The target is a lipoyl-binding domain-containing protein from a Bacillota bacterium.

Target sequence: MKIKPRFVELKVPLLTGDETLMTVGEWLVTVGDPVEIDQDLVELIFDDETFRLPSPLDGVLVAIETETGLMVEPGQVLAILEMY

Starting nanobody, numbered sequentially along its chain: QVQLQESGGGLVQAGGSLRLSCAASGSIFSIRAMGWYRQAPGKEREFVAGILGKTVTAYADSVKGRFTISRDNAKNTVYLQMNSLKPEDTAVYYCAVNTESLEGLGISEEEDYDYWGQGTQVTVSS

Predicted starting complex, target first:
């Protein structure tokens, strides 16, 4: 029986294979919140478009690494999730 | 490949403080978790502290409240601030990093770390 936590990094996706700068929009969850697979966690803004980035797992949001308003690149860590 | 270089060890009186540093070089963009372990003579190597990202930390019970792990991602350096040192803290301290995980990241188990430094001696006199 495992009692040690395991974590997953939520990262900015690579949209087209090109380097694309995005801005972190609204965080839809708060540190400490349970999250479910496919639940939208954060908005990312590119030009006039906003898209929502879903959770890859069931777990808990344990840290926000990149706050609203900051510019980010593909692969940059947005948050840390603890796996159930 | 990642290379790790510890520094900051030495001799200190009980109650004193030391700050350990560990600089990473090589394939530094693959580094995820960073941590510290220690090994006293005749004992098994034990977890001291680990950090993932800026704020996700874990500590061994024996050091909680006295030791603080932090990292400077711009320098790819992890630190261990050791306050209120006791003779029982005497050990070789090792820096370690995790660069790969297929099923998620741990920060508190020896198997979570795949590159290790050479170690730095900390000696706490009574």
């Amino acid at each position: 029986m495992k009692i040690k936590p395991r974590f997953v990094e939520l990262k900015v996706p690579l949209l087209t294979g090109d380097e694309t700068l995005m801005t972190v929009g609204e965080w839809l969850v708060t540190v400490g919140d349970p999250v479910e697979i496919d639940q939208d966690l954060v908005e990312l803004i590119f030009d006039d478009e906003t898209f929502r980035l879903p959770s890859p797992l069931d777990g808990v949001l344990v840290a926000i690494e990149t706050e609203t308003g900051l510019m980010v690149e593909p692969g940059q860590v947005l948050a840390i999730l603890e796996m159930y | 490949q990642v290379q790790l270089q510890e520094s900051g060890g030495g001799l200190v009186q009980a109650g004193g403080s030391l700050r350990l540093s560990c600089a990473a070089s090589g394939s530094i963009f693959s580094i995820r978790a960073m941590g510290w372990y220690r090994q006293a003579p005749g004992k098994e190597r034990e977890f001291v502290a680990g950090i993932l990202g800026k704020t996700v930390t874990a500590y061994a019970d024996s050091v909680k409240g006295r030791f603080t792990i932090s990292r400077d991602n711009a320098k790819n350096t992890v630190y261990l601030q050791m306050n209120s040192l006791k003779p029982e803290d005497t050990a070789v301290y090792y820096c370690a990093v995790n660069t790969e995980s297929l099923e998620g990241l741990g920060i508190s188990e020896e198997e979570d770390y795949d590159y290790w430094g050479q170690g730095t001696q900390v000696t706490v006199s009574s």

All the structures and binding outcomes that follow are computed predictions, not measurements.

We begin with D112G, in the binder's CDR3, and predicted binding is greatly reduced. In the starting design, this aspartate forms a salt bridge with the target's R6. The variant cannot be placed on the target with confidence, so we have no new contacts to inspect. Glycine removes the charge and also frees the backbone, so a change in loop shape may matter as well as the missing bridge. The starting design remains the incumbent, our running best.

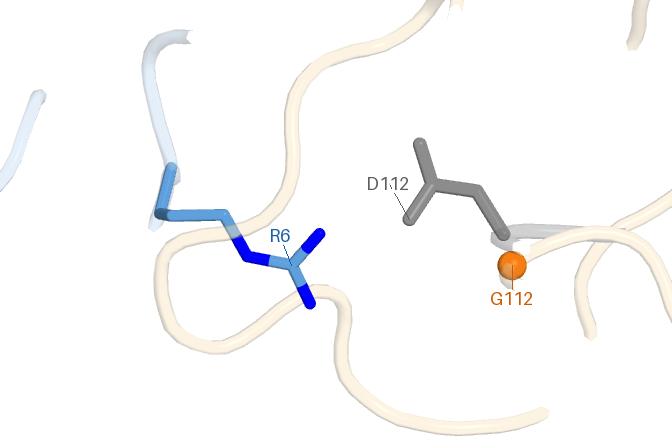
D112G near target R6, with the variant laid onto the earlier design's pose, the old side chain in gray, the new one in orange and the target in blue. Only one of the repeated predictions is pictured each time, with dashes for its possible hydrogen bonds; the text goes by what most predictions agree on, which may be fewer bonds.

With G106I, also in CDR3, predicted binding is essentially unchanged. The glycine only grazes target P5 and R6, whereas isoleucine rests against K4 and R6, whose long side chains offer hydrocarbon surface below their charged tips. But the binder gives up the packing of L105 on target E9, the packing of E109 on K4, and the D112 salt bridge to R6. Gains and losses appear to cancel, and we keep the incumbent.

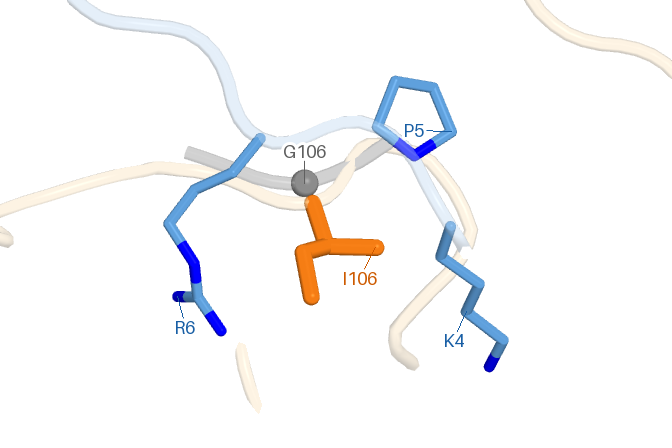
G106I, shown with target K4, P5 and R6.

Moving to CDR2, G53P scores far below the incumbent. The glycine makes only glancing contact with target E65 and I80, and with proline there is no reliable model of the complex. Proline restricts the backbone, so it may forbid a shape this loop needs.

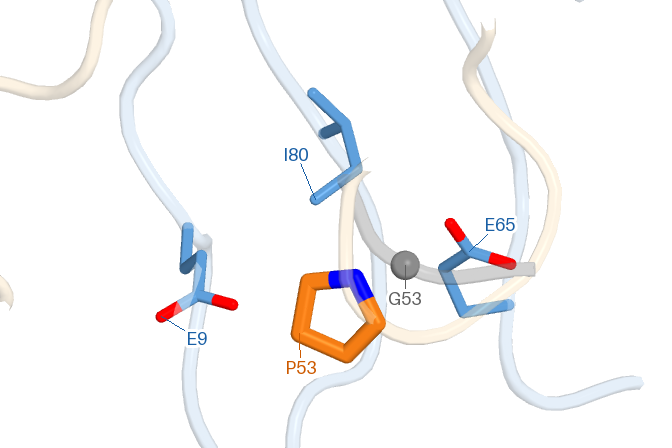
G53P, shown with target E9, E65 and I80.

G53W, at the same position, is predicted to destabilize the complex. Tryptophan reaches much farther than glycine, hydrogen bonding to target E9 and lying against E9, E65, V77 and I80. Meanwhile, binder L105 loses its packing on E9, and binder R32 moves out of range of the like-charged target K11. Perhaps the ring fits only by disturbing its neighbors. More contact need not mean a better design.

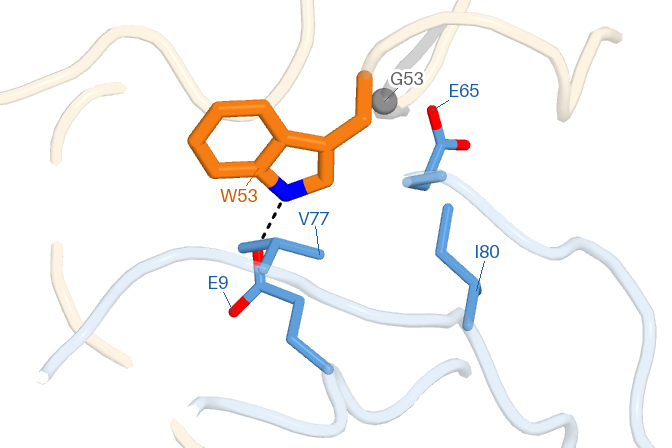
G53W, shown with target E9, E65, V77 and I80.

Next comes L52M in CDR2, and the modelled interface deteriorates. Leucine sits on target F7 and I80, a hydrophobic patch on the strands. Methionine keeps those partners and extends to E9, but binder L105 no longer packs there. A compact, branched side chain may suit the patch better than a longer, more flexible one.

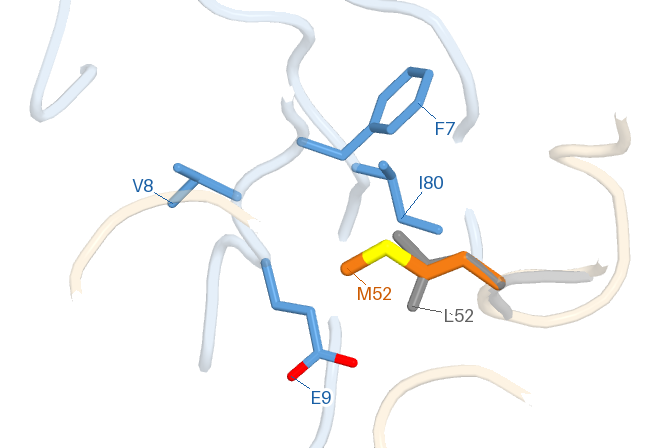
L52M, shown with target F7, V8, E9 and I80.

For T55Y+V56I+L105E, predicted binding is sharply reduced. In the incumbent's CDR2, T55 skims target A63 and E65, and V56 covers F7 and I80. In CDR3, L105 packs against target F7 and E9 and forms a backbone-to-backbone hydrogen bond with F7. The variant has no trustworthy placement. A glutamate beside a phenylalanine and another glutamate is a plausible problem, but we cannot separate it from the bulk added to CDR2.

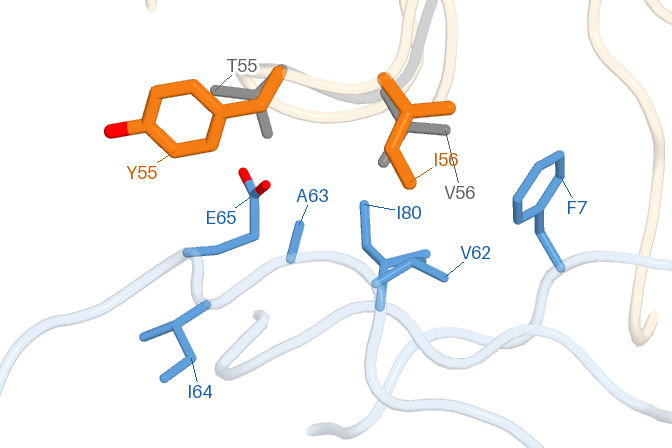
V56I and T55Y, shown with target F7, V62, A63, I64, E65 and I80.

V56P+L105I+G106S also scores far below the incumbent. It replaces binder V56 and L105, both of which lean on target F7, along with the glycine near P5 and R6, and no convincing complex emerges. Proline could distort CDR2 where it meets the hydrophobic patch, although the combination does not tell us which mutation is responsible.

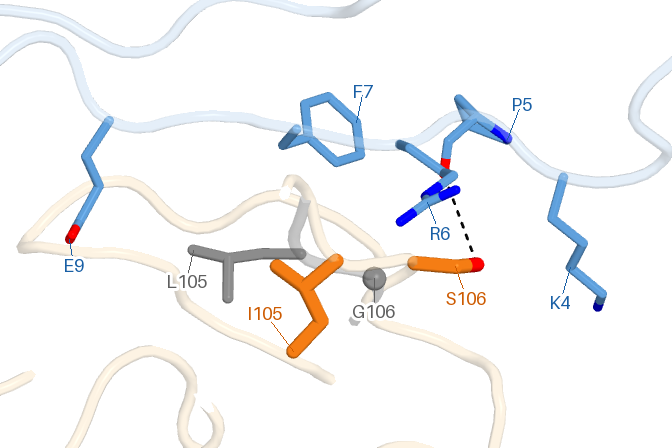
L105I and G106S, shown with target K4, P5, R6, F7 and E9.

L52T+V56F+S101M is predicted to destabilize the complex severely. Binder L52 and V56 share the target's F7 and I80, while S101 in CDR3 just brushes R6. Again the variant's position on the target is uncertain. Making one patch residue smaller and polar while making the other much larger could spoil the fit, but the methionine may contribute too.

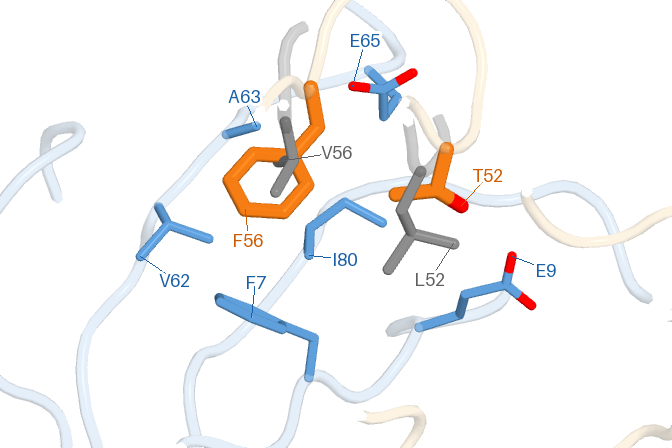
V56F and L52T, shown with target F7, E9, V62, A63, E65 and I80.

With R32K+G104S+L105M, the modelled interface deteriorates. In CDR1, the lysine gains packing and a salt bridge with target E9, while staying near the positive K11 as arginine did. In CDR3, serine preserves the backbone hydrogen bond from position 104 to target R6. Methionine keeps the backbone bond to F7 and the contact with E9, but loses leucine's packing on F7. That loss may outweigh the new bridge, though none of these mutations is tested alone here.

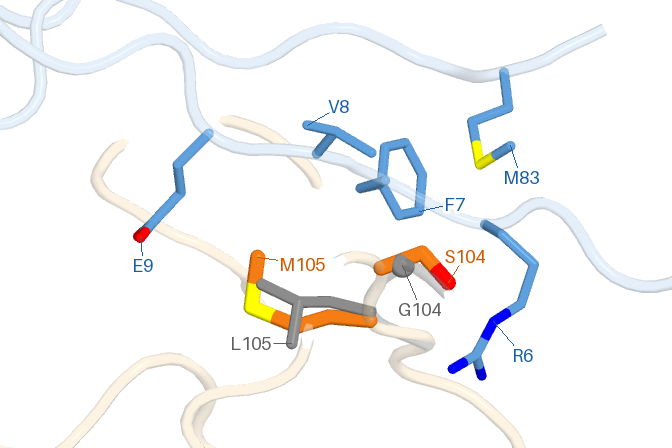
L105M and G104S, shown with target R6, F7, V8, E9 and M83.

Now take V56L by itself: predicted binding is reduced. Leucine retains valine's contacts with target F7 and I80 and adds V62, and binder T55 gains a backbone hydrogen bond to E65. These contacts do not explain the result. Valine's shorter shape may simply fit better.

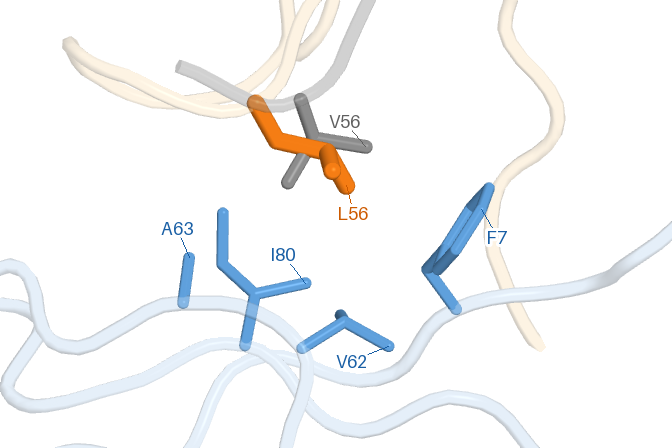
V56L, shown with target F7, V62, A63 and I80.

E103Y+G106D, both in CDR3, scores below the incumbent. Where glutamate hardly reaches target M83, tyrosine lies against V8 and M83. The aspartate extends beyond glycine to pack on target K4 and R6, yet forms no salt bridge with either. Binder L105 and E109 lose their packing on E9 and K4, respectively. Partly covering an acidic group without pairing it could be costly, but the tyrosine's effect is mixed in.

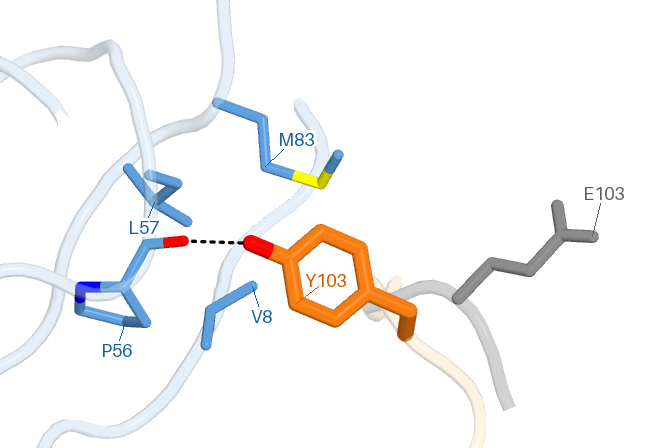
E103Y, shown with target V8, P56, L57 and M83.

Back in CDR2, G53Y is predicted to destabilize the complex. Like tryptophan, tyrosine turns glycine's slight contact into a hydrogen bond with target E9 and packing on E9, E65, V77 and I80. Binder L52 loses I80, G104 loses its backbone bond to R6, and R32 is no longer close to K11. Both aromatics and proline fare worse than glycine, which suggests that this position needs its small size or backbone freedom.

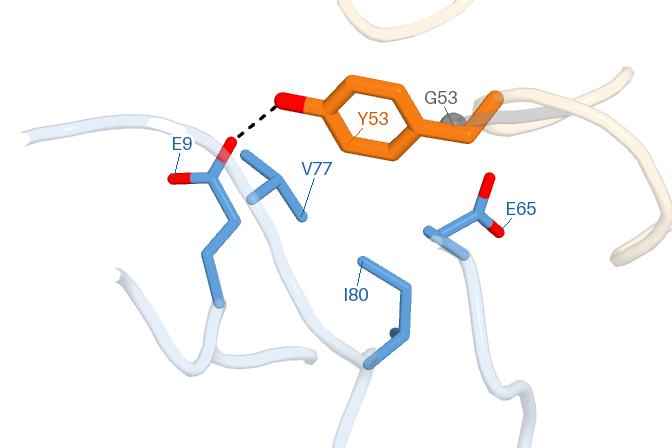
G53Y, shown with target E9, E65, V77 and I80.

When we make G106P, the modelled interface deteriorates badly. Proline packs on target R6, which glycine only grazes, while binder L105 loses its packing on E9 and D112 its salt bridge to R6. Isoleucine at 106 lost those same contacts with no net penalty, so they are unlikely to be the whole explanation. Proline does not reach K4, and it may strain the backbone right beside the bond between binder L105 and target F7.

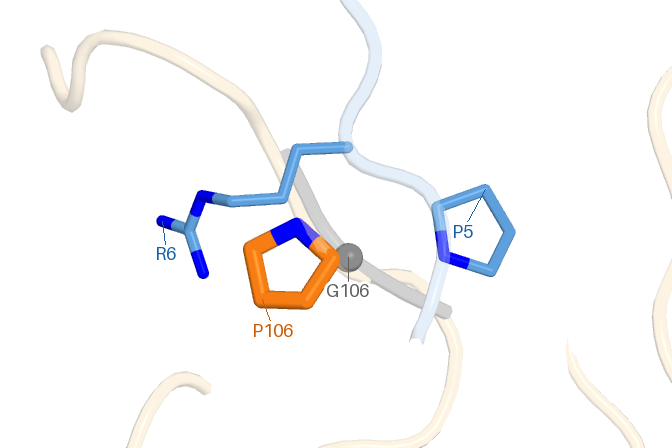
G106P, shown with target P5 and R6.

With G104I in CDR3, predicted binding is improved. Glycine offers a backbone hydrogen bond to target R6. Isoleucine trades that for packing against R6 and M83, both on strands. The likely benefit is burial of nonpolar surface, from the arginine's stalk and the methionine, that glycine cannot cover. This variant becomes the incumbent.

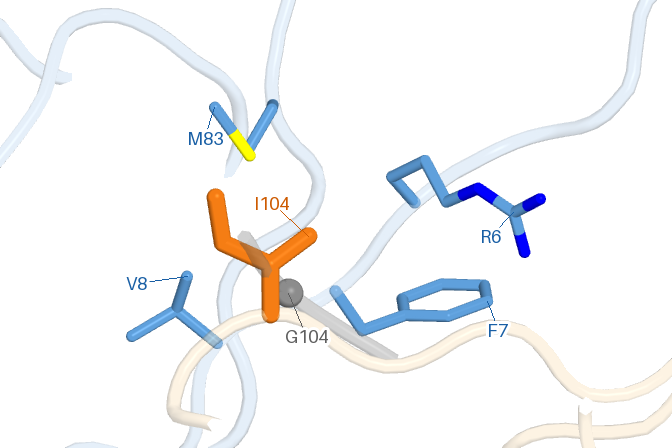
G104I, shown with target R6, F7, V8 and M83.

On that background, I28T+L105I scores above the incumbent. Position 28, in CDR1, makes no lasting contact with the target as either residue. Isoleucine at 105 keeps leucine's backbone bond to target F7 and its packing on F7 and E9. Binder R32 loses a salt bridge to E9 that it has in the G104I design, but also leaves the like-charged K11. The contacts offer no clear explanation, though isoleucine's preference for an extended backbone might help it pair with the target strand. Both mutations are carried forward.

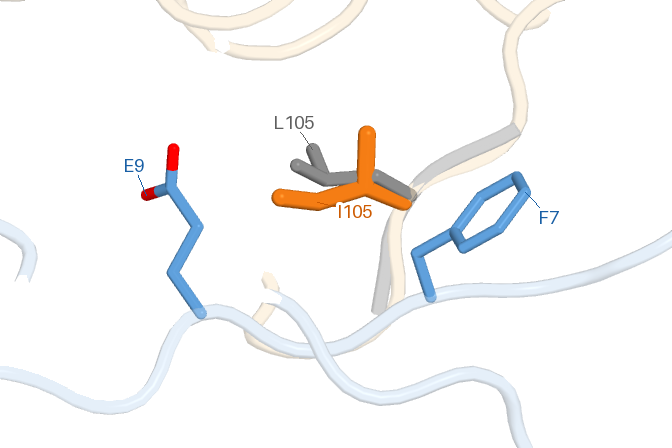
L105I, shown with target F7 and E9.

S108D, in CDR3, is predicted to destabilize the complex. Aspartate, like serine, makes only marginal contact with target K4, so the added charge finds no partner. Elsewhere, binder R32 gains packing on E9 and E100 gains a salt bridge to K11, but I104 loses M83 and D112 loses its bridge to R6. The mutation seems to shift the loop, at the expense of useful packing. The incumbent stays.

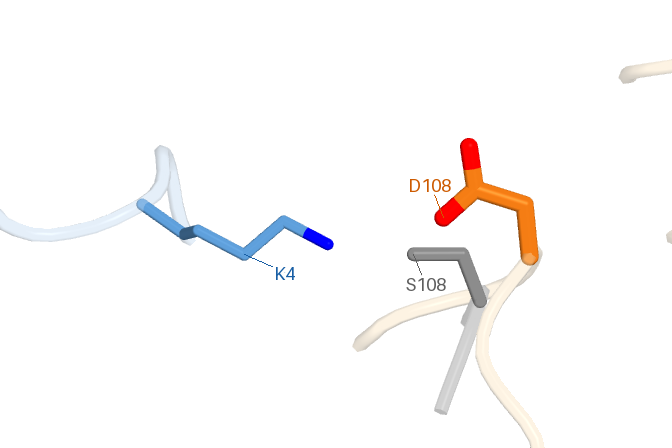
S108D, shown with target K4.

With R32K+S101D+G106I, the modelled interface improves. Binder R32 scarcely meets target E9, whereas lysine packs against it and forms a salt bridge, though close to K11. Aspartate at 101, where serine has no stable contact, bridges to K11, though close to E9. The two new charges thus complement the target's pair, which may offset the repulsions. Isoleucine at 106 again covers target K4 and R6. The binder loses packing from V56 to V62 and from E109 to K4, along with the D112 bridge to R6. G106I alone was neutral on the starting design, so the charges may be what helps, but the background differs. All three mutations enter the new incumbent.

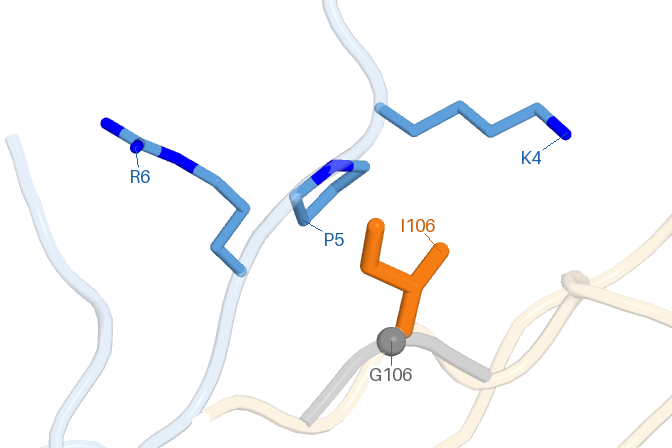
G106I, shown with target K4, P5 and R6.

For D101L+I106L, predicted binding is greatly reduced. Leucine at 101 has no persistent contact with the target, so the salt bridge to K11 disappears, as does the close approach to E9. Leucine at 106 packs on target K4 and R6 just as isoleucine does. Suspicion falls on position 101, whose charge may be needed with binder K32 so near target K11, although the change of shape at 106 could also matter.

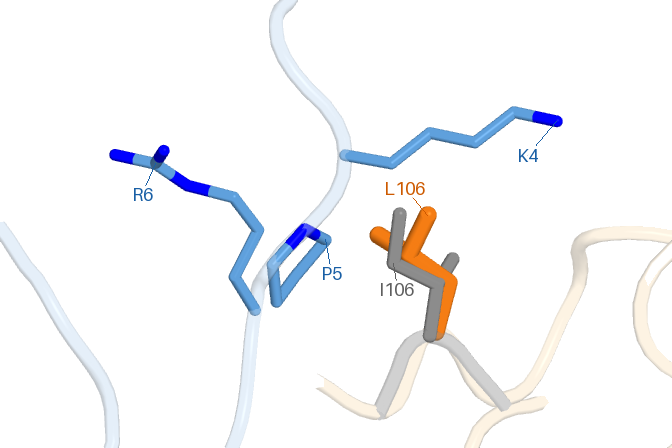
I106L, shown with target K4, P5 and R6.

K32R+I104V+I106G scores below the incumbent. Arginine keeps the salt bridge to target E9 and remains near K11, but lacks lysine's packing on E9. Valine still meets R6 and M83 with a smaller side chain, and glycine gives up the packing on K4 and R6. Binder D101 loses its bridge to K11. Contacts return between binder V56 and target V62, E109 and K4, and D112 and R6, but apparently do not make up for these losses. We keep the incumbent.

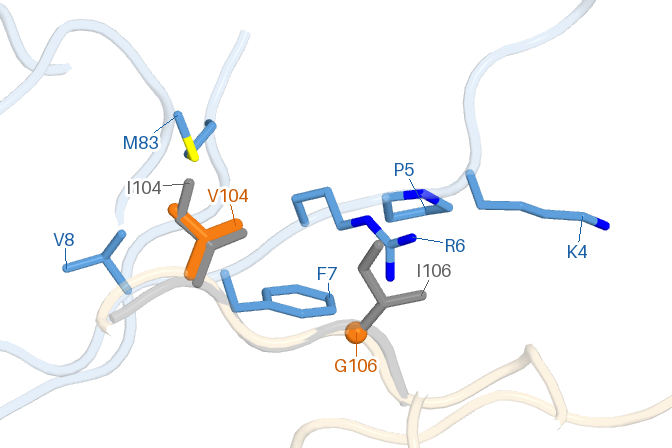
I104V and I106G, shown with target K4, P5, R6, F7, V8 and M83.

The best design overall therefore carries I28T+R32K+S101D+G104I+L105I+G106I. Its predicted binding is greatly improved over the start, and its interface is modelled with confidence.

Final sequence: QVQLQESGGGLVQAGGSLRLSCAASGSTFSIKAMGWYRQAPGKEREFVAGILGKTVTAYADSVKGRFTISRDNAKNTVYLQMNSLKPEDTAVYYCAVNTEDLEIIIISEEEDYDYWGQGTQVTVSS

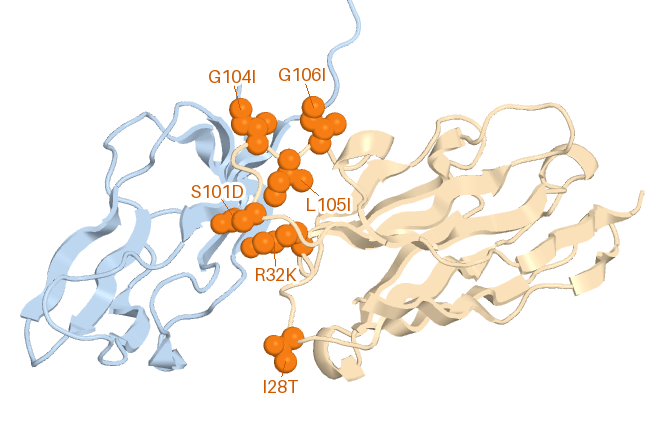
The whole final complex, with the target in pale blue, the binder in pale orange and the side chains that differ from the start as orange spheres.

So what does this target want from a binder? The predictions favor compact hydrophobic side chains around its F7 and I80: binder L52 and V56 cover both, and I107 adds to the contact with F7. Keep glycine at binder 53, beside K54, which packs and hydrogen bonds with target E65.

In CDR3, they favor a run of isoleucines. Binder I104 covers target R6 and M83, and is the only gain traced to a single mutation. I105 bonds to the backbone of F7 and packs on E9, while I106 lies against K4 and R6. Around this run, the favored charges are paired: binder K32 with target E9, D101 with K11, and E109 with K4. Support for K32 and D101 comes only from combined mutations.

The predictions argue against longer side chains at binder 52 and 56, aromatics at 53, proline at 53 or 106, and an unpaired aspartate at 108. They also argue against glycine at 112, even though the best design does without that position's salt bridge. An added contact appears to help only when the rest of the interface can accommodate it.